The starting design is an antibody Fv set against a glutaredoxin from Candidatus Lokiarchaeota.

Target: MYEDIDFIEEDGKIATNELTVFALSTCGFCRRGLNFLRENEVKFRYVYVDKIDIEKKSKIKESLKKKFNRRVAFPFLVCNDEKAIVGFVKSDWEEICGL

Starting design: VH: EVQLVESGGALVQPGRSLRLSCAASGFNFGDHTMHWVRQAPGKGLEWVSGISNTSGSTGYADSVKGRFTISRDNAKNSLYLQVNSLRAEDTALYYCVKDFNGASDLDDSIEVFDYWGQGTLVTVSS VL: DIVMTQFPLSLPVTPGEPASISCRSSQSLVYSDGNKFLDWYLQKPGQSPQLLIYLLSNRFSGVPDRFSGSGSGTDFTLKISRVEAEDVGVYYCMQTYSAPTFGQGTRLEIK

A model of the two together, with the target as the first chain:
């Protein structure tokens, strides 16, 4: 699904779920989400979709919209390739991380 | 001309609730993250809460978490803050604040507060 | 929360002279993309705050070029090359690396 995407991997003690974050580099709520995961030592991977070429960005947005039947907005958190949380709300992210 | 007009501030007893409102005009309200920032009399600035243009993201300062709820109605160009279980330390002038959008994508804000309202005063006194 | 510490807290200046205001963060504000999430605001007497500088060194529209921002990962400076009477007020730094927090303010006054 995310073929040819060079995710940045961040290690962490909490690895209950496989977390992938699609973000924008200038987005404040994206920074909140990534920092939340870092501060809680949660293992995750991420990509800045505004920093990859336009063809890959468009392909990702269509794939996410189609798979999760959700409007794509950032940050877009995918858990175990099964569940998506759109946007950063701290309590939702705490729940998905088992915190 | 960007205008942000806050209302709903009042003198109330501790433990009470208020609903603060902000009427926005002069820009496409539905494209911008919005914030509340407060300033206690004679004191500095404290960010209180923010909400993305789609309401998909929200954030709160630790001092208000669980007591305050931010919301918006894009059809009415309005931002709201429900302030519950008010304490003396919540006494402040509450500013409605517009986020500067320096990028092209939706929900993309850099949390730069380019326009501020005049504020609405909340006084919590026993 | 990231603590922002400003100094001096009070800065009397003579018009026409330079001024420098310092801000220090409790952790680095340099993000993985190289951006430094430090902004400066001015609150003139009786007014709401106004944006001066964003992302370390970018002047907001309409801000005179006598204002400049610079800094490192934890130490930041706002400079005013020649202070004018209209520059009186309280200057705040703010970080947005994490949930926004402000410094306590620096009051600039004319001697």

HC and LC mark the antibody's heavy and light chains, each numbered sequentially. The structures, and the effect of every swap, are computed rather than measured.

CDR-H2 lies against the target's Phe29 and the loop carrying Gly87 and Phe88. CDR-H3 runs past target Thr26 and Gly28 and reaches the helix bearing Arg31 and Arg32, which CDR-L1 and CDR-L3 also grip. Each mutant is built on, and compared with, the best design so far, called the incumbent.

## HC G50L

Should HC G50L go into affinity maturation? No; it is predicted to undermine binding severely. HC Gly50, in CDR-H2, only grazes target Phe29. With leucine the complex has no reliable pose, perhaps because there is little room for a side chain here.

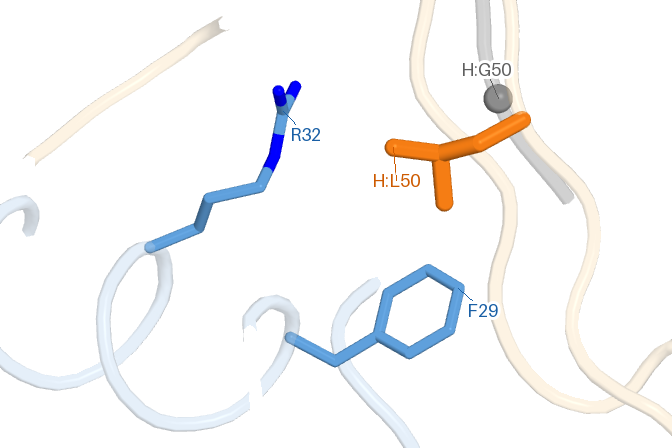
HC G50L beside target Phe29 and Arg32, with the old side chain gray, the new one orange and target residues blue. Each close-up shows one of several predicted models, with close polar atoms joined by dashes; the text counts only contacts that most of the models share.

## HC S52A and G59Y

Is the mutant with HC S52A and G59Y a stronger binder than the incumbent, or a weaker one? Much weaker, by prediction. In CDR-H2, Ser52 rests against target Phe29 and Gly59 brushes it. The mutant cannot be placed with confidence, and the lost hydroxyl cannot be separated from the added ring as the cause.

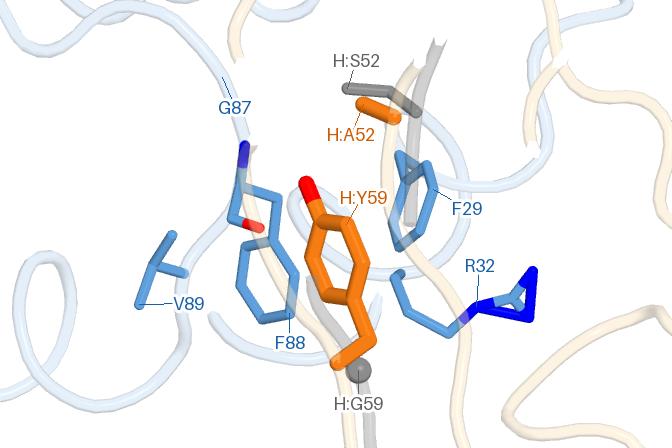
HC S52A and G59Y laid onto the earlier pose, near target Phe29, Arg32 and Phe88.

## HC S52Y

Is HC S52Y better, worse or the same for binding? Far worse, in the prediction. Serine's snug contact with target Phe29 gives way to an uncertain pose. Tyrosine can stack with phenylalanine, but here its ring probably does not fit.

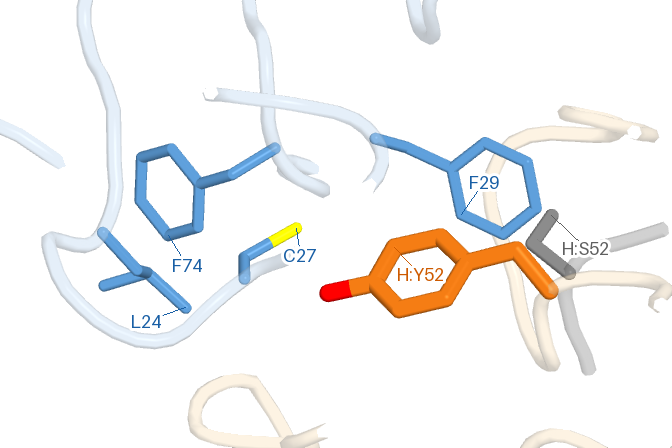
HC S52Y near target Leu24, Cys27, Phe29 and Phe74.

## HC G50W

Does HC G50W belong in the next design? No; predicted binding falls sharply. Tryptophan, like leucine, replaces glycine's faint contact with target Phe29 and leaves no dependable pose. Together they suggest that this spot cannot take hydrophobic bulk.

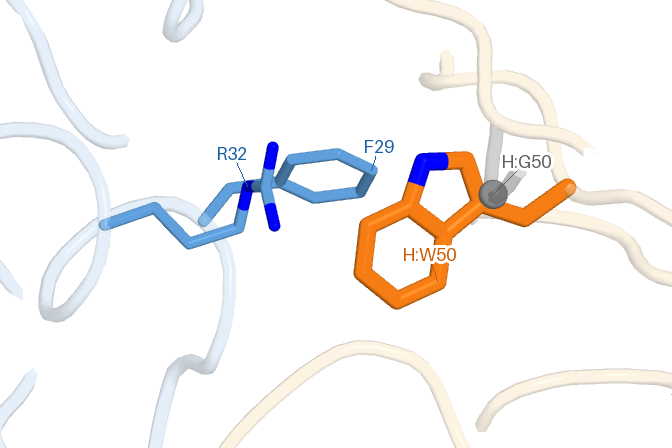
HC G50W near target Phe29 and Arg32.

## HC D105L and E111Y

Do HC D105L and E111Y together make a stronger binder or a weaker one? A weaker one is expected. In CDR-H3, Asp105 forms a salt bridge with target Lys57, while Glu111 lies against Gly28 and pairs with Arg31 and Arg32. The mutant's pose is unresolved. Trading acids for larger uncharged groups may suit this basic surface poorly, though neither swap is tested alone.

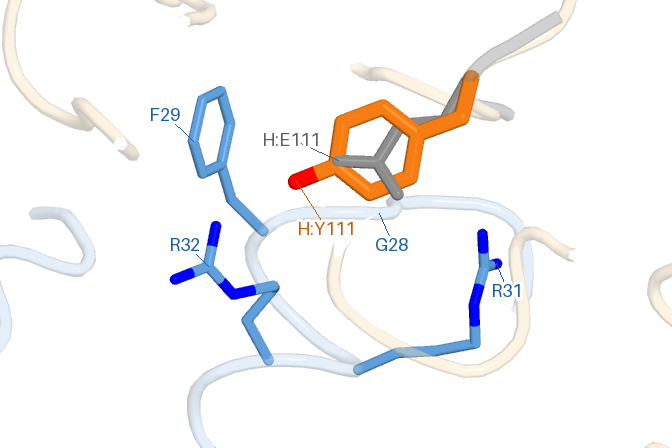
HC E111Y near target Gly28, Phe29, Arg31 and Arg32.

## HC S52V

How does HC S52V compare with the incumbent? Its modelled binding is worse, though the drop is smaller than with tyrosine. No trustworthy pose remains to show valine against target Phe29. Even a small branched side chain may crowd the site, or serine's hydroxyl may matter.

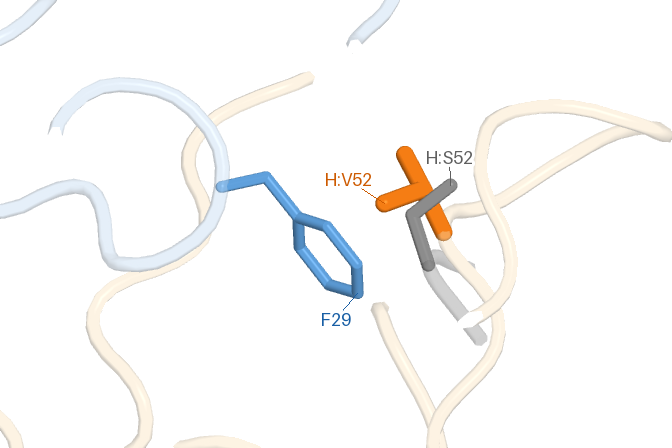
HC S52V beside target Phe29.

## HC E111D

Should HC E111D be taken forward? Yes; it is predicted to boost binding. Aspartate keeps the salt bridges to target Arg31 and Arg32 but gives up glutamate's contact with Gly28. A side chain one carbon shorter may sit more comfortably against the helix while offering the same charge. This mutant becomes the incumbent.

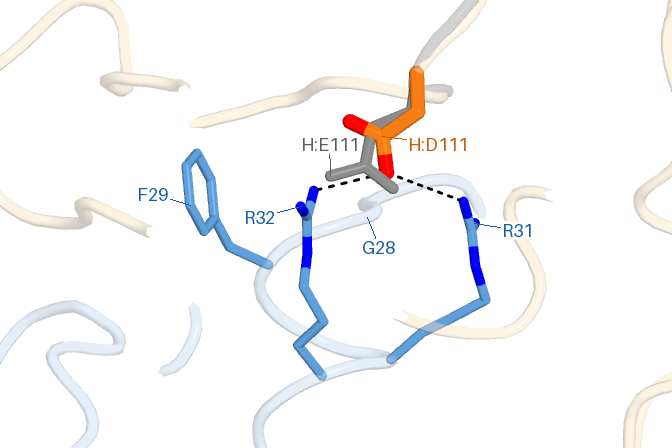
HC E111D near target Gly28, Arg31 and Arg32.

## HC G56D

Which describes HC G56D, a stronger binder or a weaker one? Stronger, as modelled. Gly56 in CDR-H2 merely skims the target from Val86 to Val89. Aspartate settles against Val86 and forms a salt bridge with target Arg71, plausibly making use of an unpaired positive charge. The swap joins HC E111D in the incumbent.

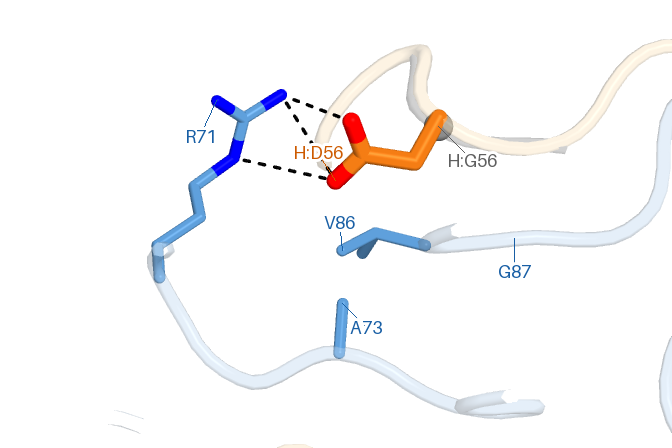
HC G56D near target Arg71, Ala73, Val86 and Gly87.

## HC D107I

Is binding better, worse or unchanged with HC D107I? It is predicted to be much worse. In the incumbent, Asp107 of CDR-H3 leans on target Leu24 and forms a salt bridge with Lys57. Isoleucine cannot pair with lysine and hardly reaches Leu24, so the charge is probably lost with no hydrophobic gain in return.

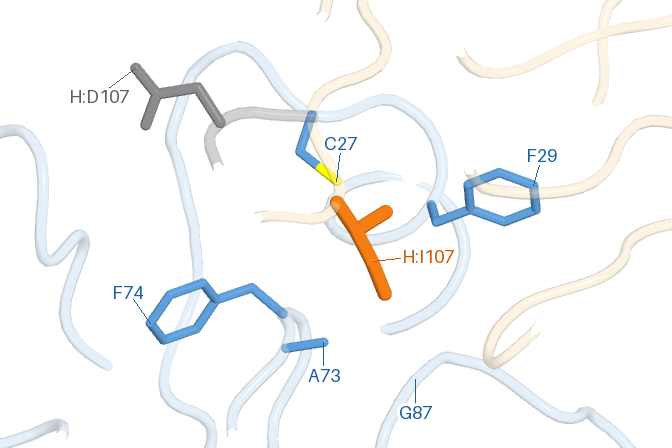
HC D107I, with the old binder laid onto the new pose, near target Cys27, Phe29, Ala73 and Phe74.

## HC S57P and LC Y31R

Should HC S57P and LC Y31R go into affinity maturation together? No; computed binding suffers badly. HC Ser57 nestles against target Phe29, Gly87 and Phe88 and hydrogen-bonds to the Phe88 backbone. LC Tyr31, in CDR-L1, lies against target Arg31 and hydrogen-bonds to Arg38. The mutant has no credible pose. Proline removes a hydroxyl and constrains the loop, while arginine brings positive charge to a positive patch; either could be responsible.

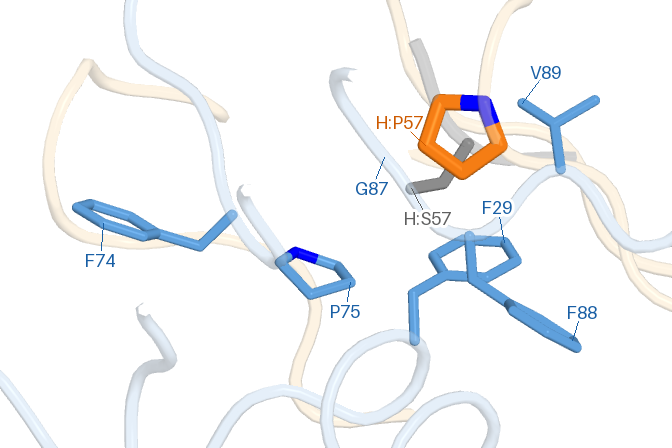
HC S57P near target Phe29, Gly87 and Phe88.

## LC F37S

Does LC F37S give a stronger binder or a weaker one? The prediction is a weaker one. Phe37 in CDR-L1 presses on target Arg31, whereas serine makes no lasting contact and the pose shifts. The ring likely supplies a broad face for the arginine that serine cannot match.

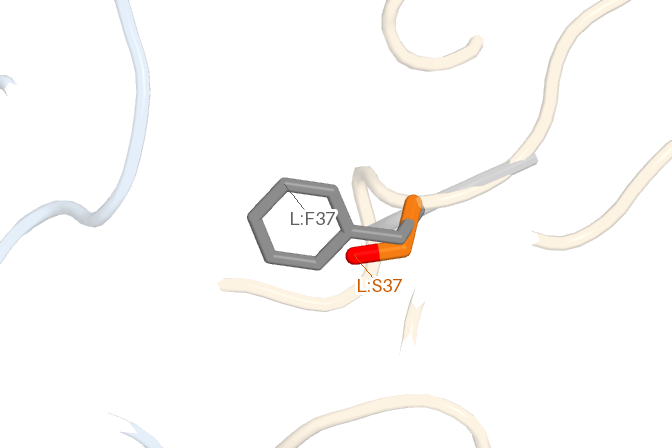
LC F37S, with the old binder laid onto the new pose and no target residue close enough to draw.

## HC D111S

Is HC D111S better, worse or the same? About the same in predicted binding. Serine loses aspartate's salt bridges to target Arg31 and Arg32 and has no stable contact of its own, yet the antibody also adopts a different pose. The contacts do not explain the tie, which cautions against calling this charge essential. The incumbent keeps Asp111.

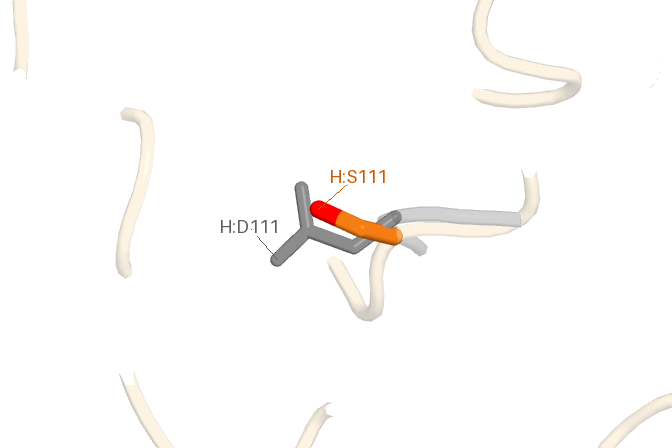
HC D111S, with the old binder laid onto the new pose and no target residue within drawing range.

## LC K36T and S98N

Do LC K36T and S98N belong in the next design? Yes; they are expected to improve binding. Position 36 in CDR-L1 holds no steady contact before or after. In CDR-L3, Ser98 by now only brushes target Arg32 and Asn35, whereas the longer asparagine hydrogen-bonds to Glu39. Meanwhile, the HC Ile110 backbone loses a hydrogen bond to target Arg31. The new bond may help, as may shedding a lysine's charge near a basic surface, but the swaps are not tested apart. Both enter the incumbent.

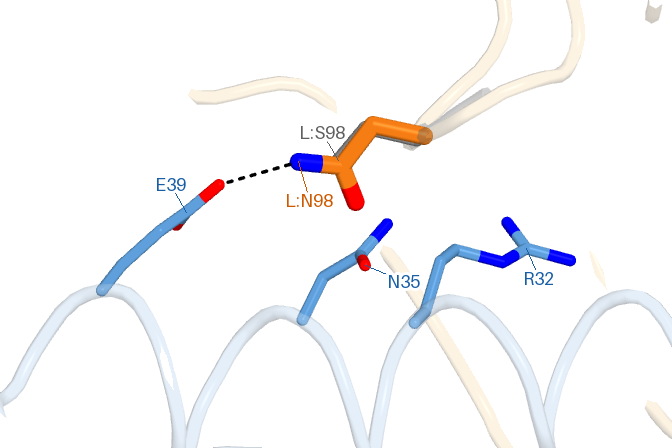
LC S98N near target Arg32, Asn35 and Glu39.

## HC S52R

Is the HC S52R mutant a stronger binder or a weaker one? Far weaker, as computed. Arginine keeps serine's contact with target Phe29 and adds a hydrogen bond to the Phe74 backbone, so the contacts alone do not explain the loss. Taken with tyrosine and valine, it suggests that anything larger than serine is costly here.

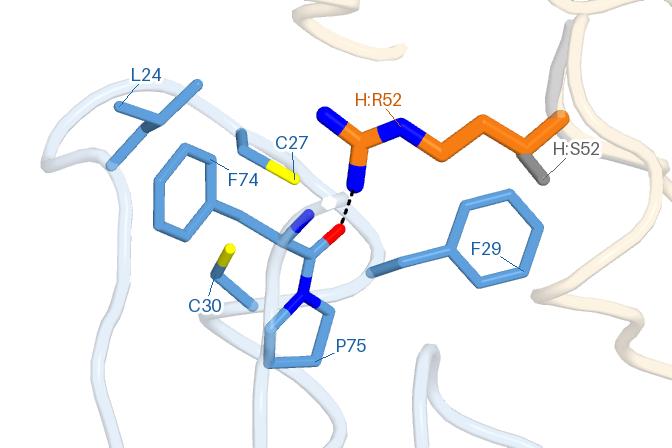
HC S52R near target Cys27, Phe29, Phe74 and Pro75.

## HC T54N and I110N

With HC T54N and I110N, is binding better, worse or the same? It is predicted to be roughly the same. In CDR-H2, Thr54 grazes target Arg71 and Ala73, while asparagine rests more fully on Arg71. In CDR-H3, Ile110 sits against target Thr26, while asparagine only skims Thr26 and Arg31. A gain may offset a loss, or both swaps may be neutral. Neither is kept.

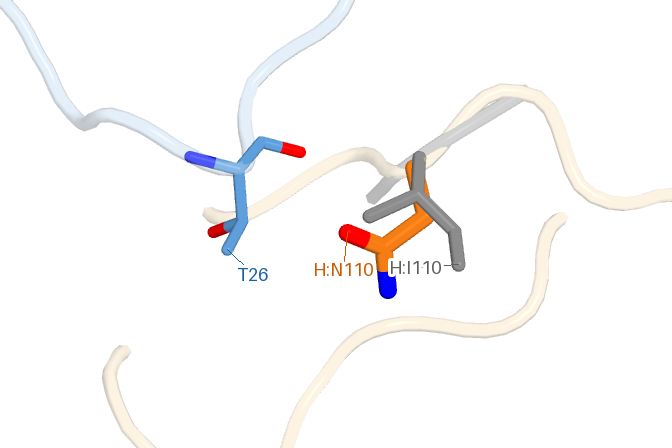
HC I110N beside target Thr26.

## The resulting design

The best design overall carries HC G56D and E111D with LC K36T and S98N. It is predicted to bind far better than the starting design, with a confidently modelled interface.

Final design: VH: EVQLVESGGALVQPGRSLRLSCAASGFNFGDHTMHWVRQAPGKGLEWVSGISNTSDSTGYADSVKGRFTISRDNAKNSLYLQVNSLRAEDTALYYCVKDFNGASDLDDSIDVFDYWGQGTLVTVSS VL: DIVMTQFPLSLPVTPGEPASISCRSSQSLVYSDGNTFLDWYLQKPGQSPQLLIYLLSNRFSGVPDRFSGSGSGTDFTLKISRVEAEDVGVYYCMQTYNAPTFGQGTRLEIK

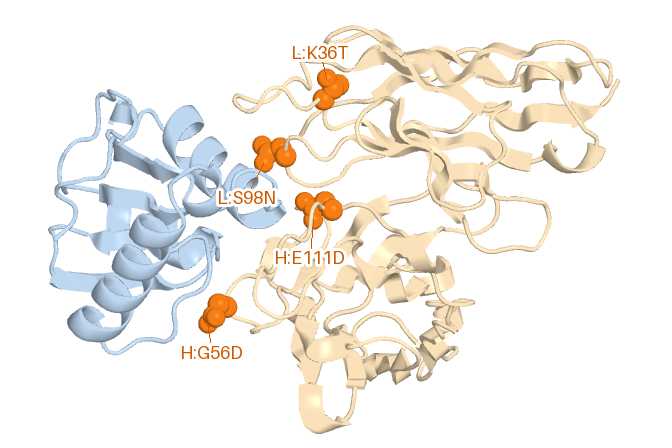
The whole final complex, with the target pale blue, the binder pale orange and the side chains that differ from the start as orange spheres.

## What this target wants

Around target Phe29, the predictions favor a compact CDR-H2, with glycine at HC 50 and serine at HC 52. HC Ser57 and Thr58 hydrogen-bond to the backbone of target Phe88. Aspartate is favored at HC 56, although its contact with target Val86 persists in the final model and its salt bridge to Arg71 does not.

Along the basic helix, the predictions prefer aspartate to glutamate at HC 111, facing target Arg31 and Arg32, though serine does as well in another pose. They also favor an aromatic ring at LC 37 against Arg31, which LC Tyr31 contacts too. Asparagine at LC 98, reaching target Glu39, is supported only in company with LC Thr36. HC Asp108, Ser109 and Ile110 hold the target around Thr26 and Gly28, and aspartate is preferred to isoleucine at HC 107.

The predictions discourage bulk at HC 50 or 52, stripping the ring from LC 37, and the tested exchanges of CDR-H3 acids for hydrophobic residues. They also disfavor combining proline at HC 57 with arginine at LC 31.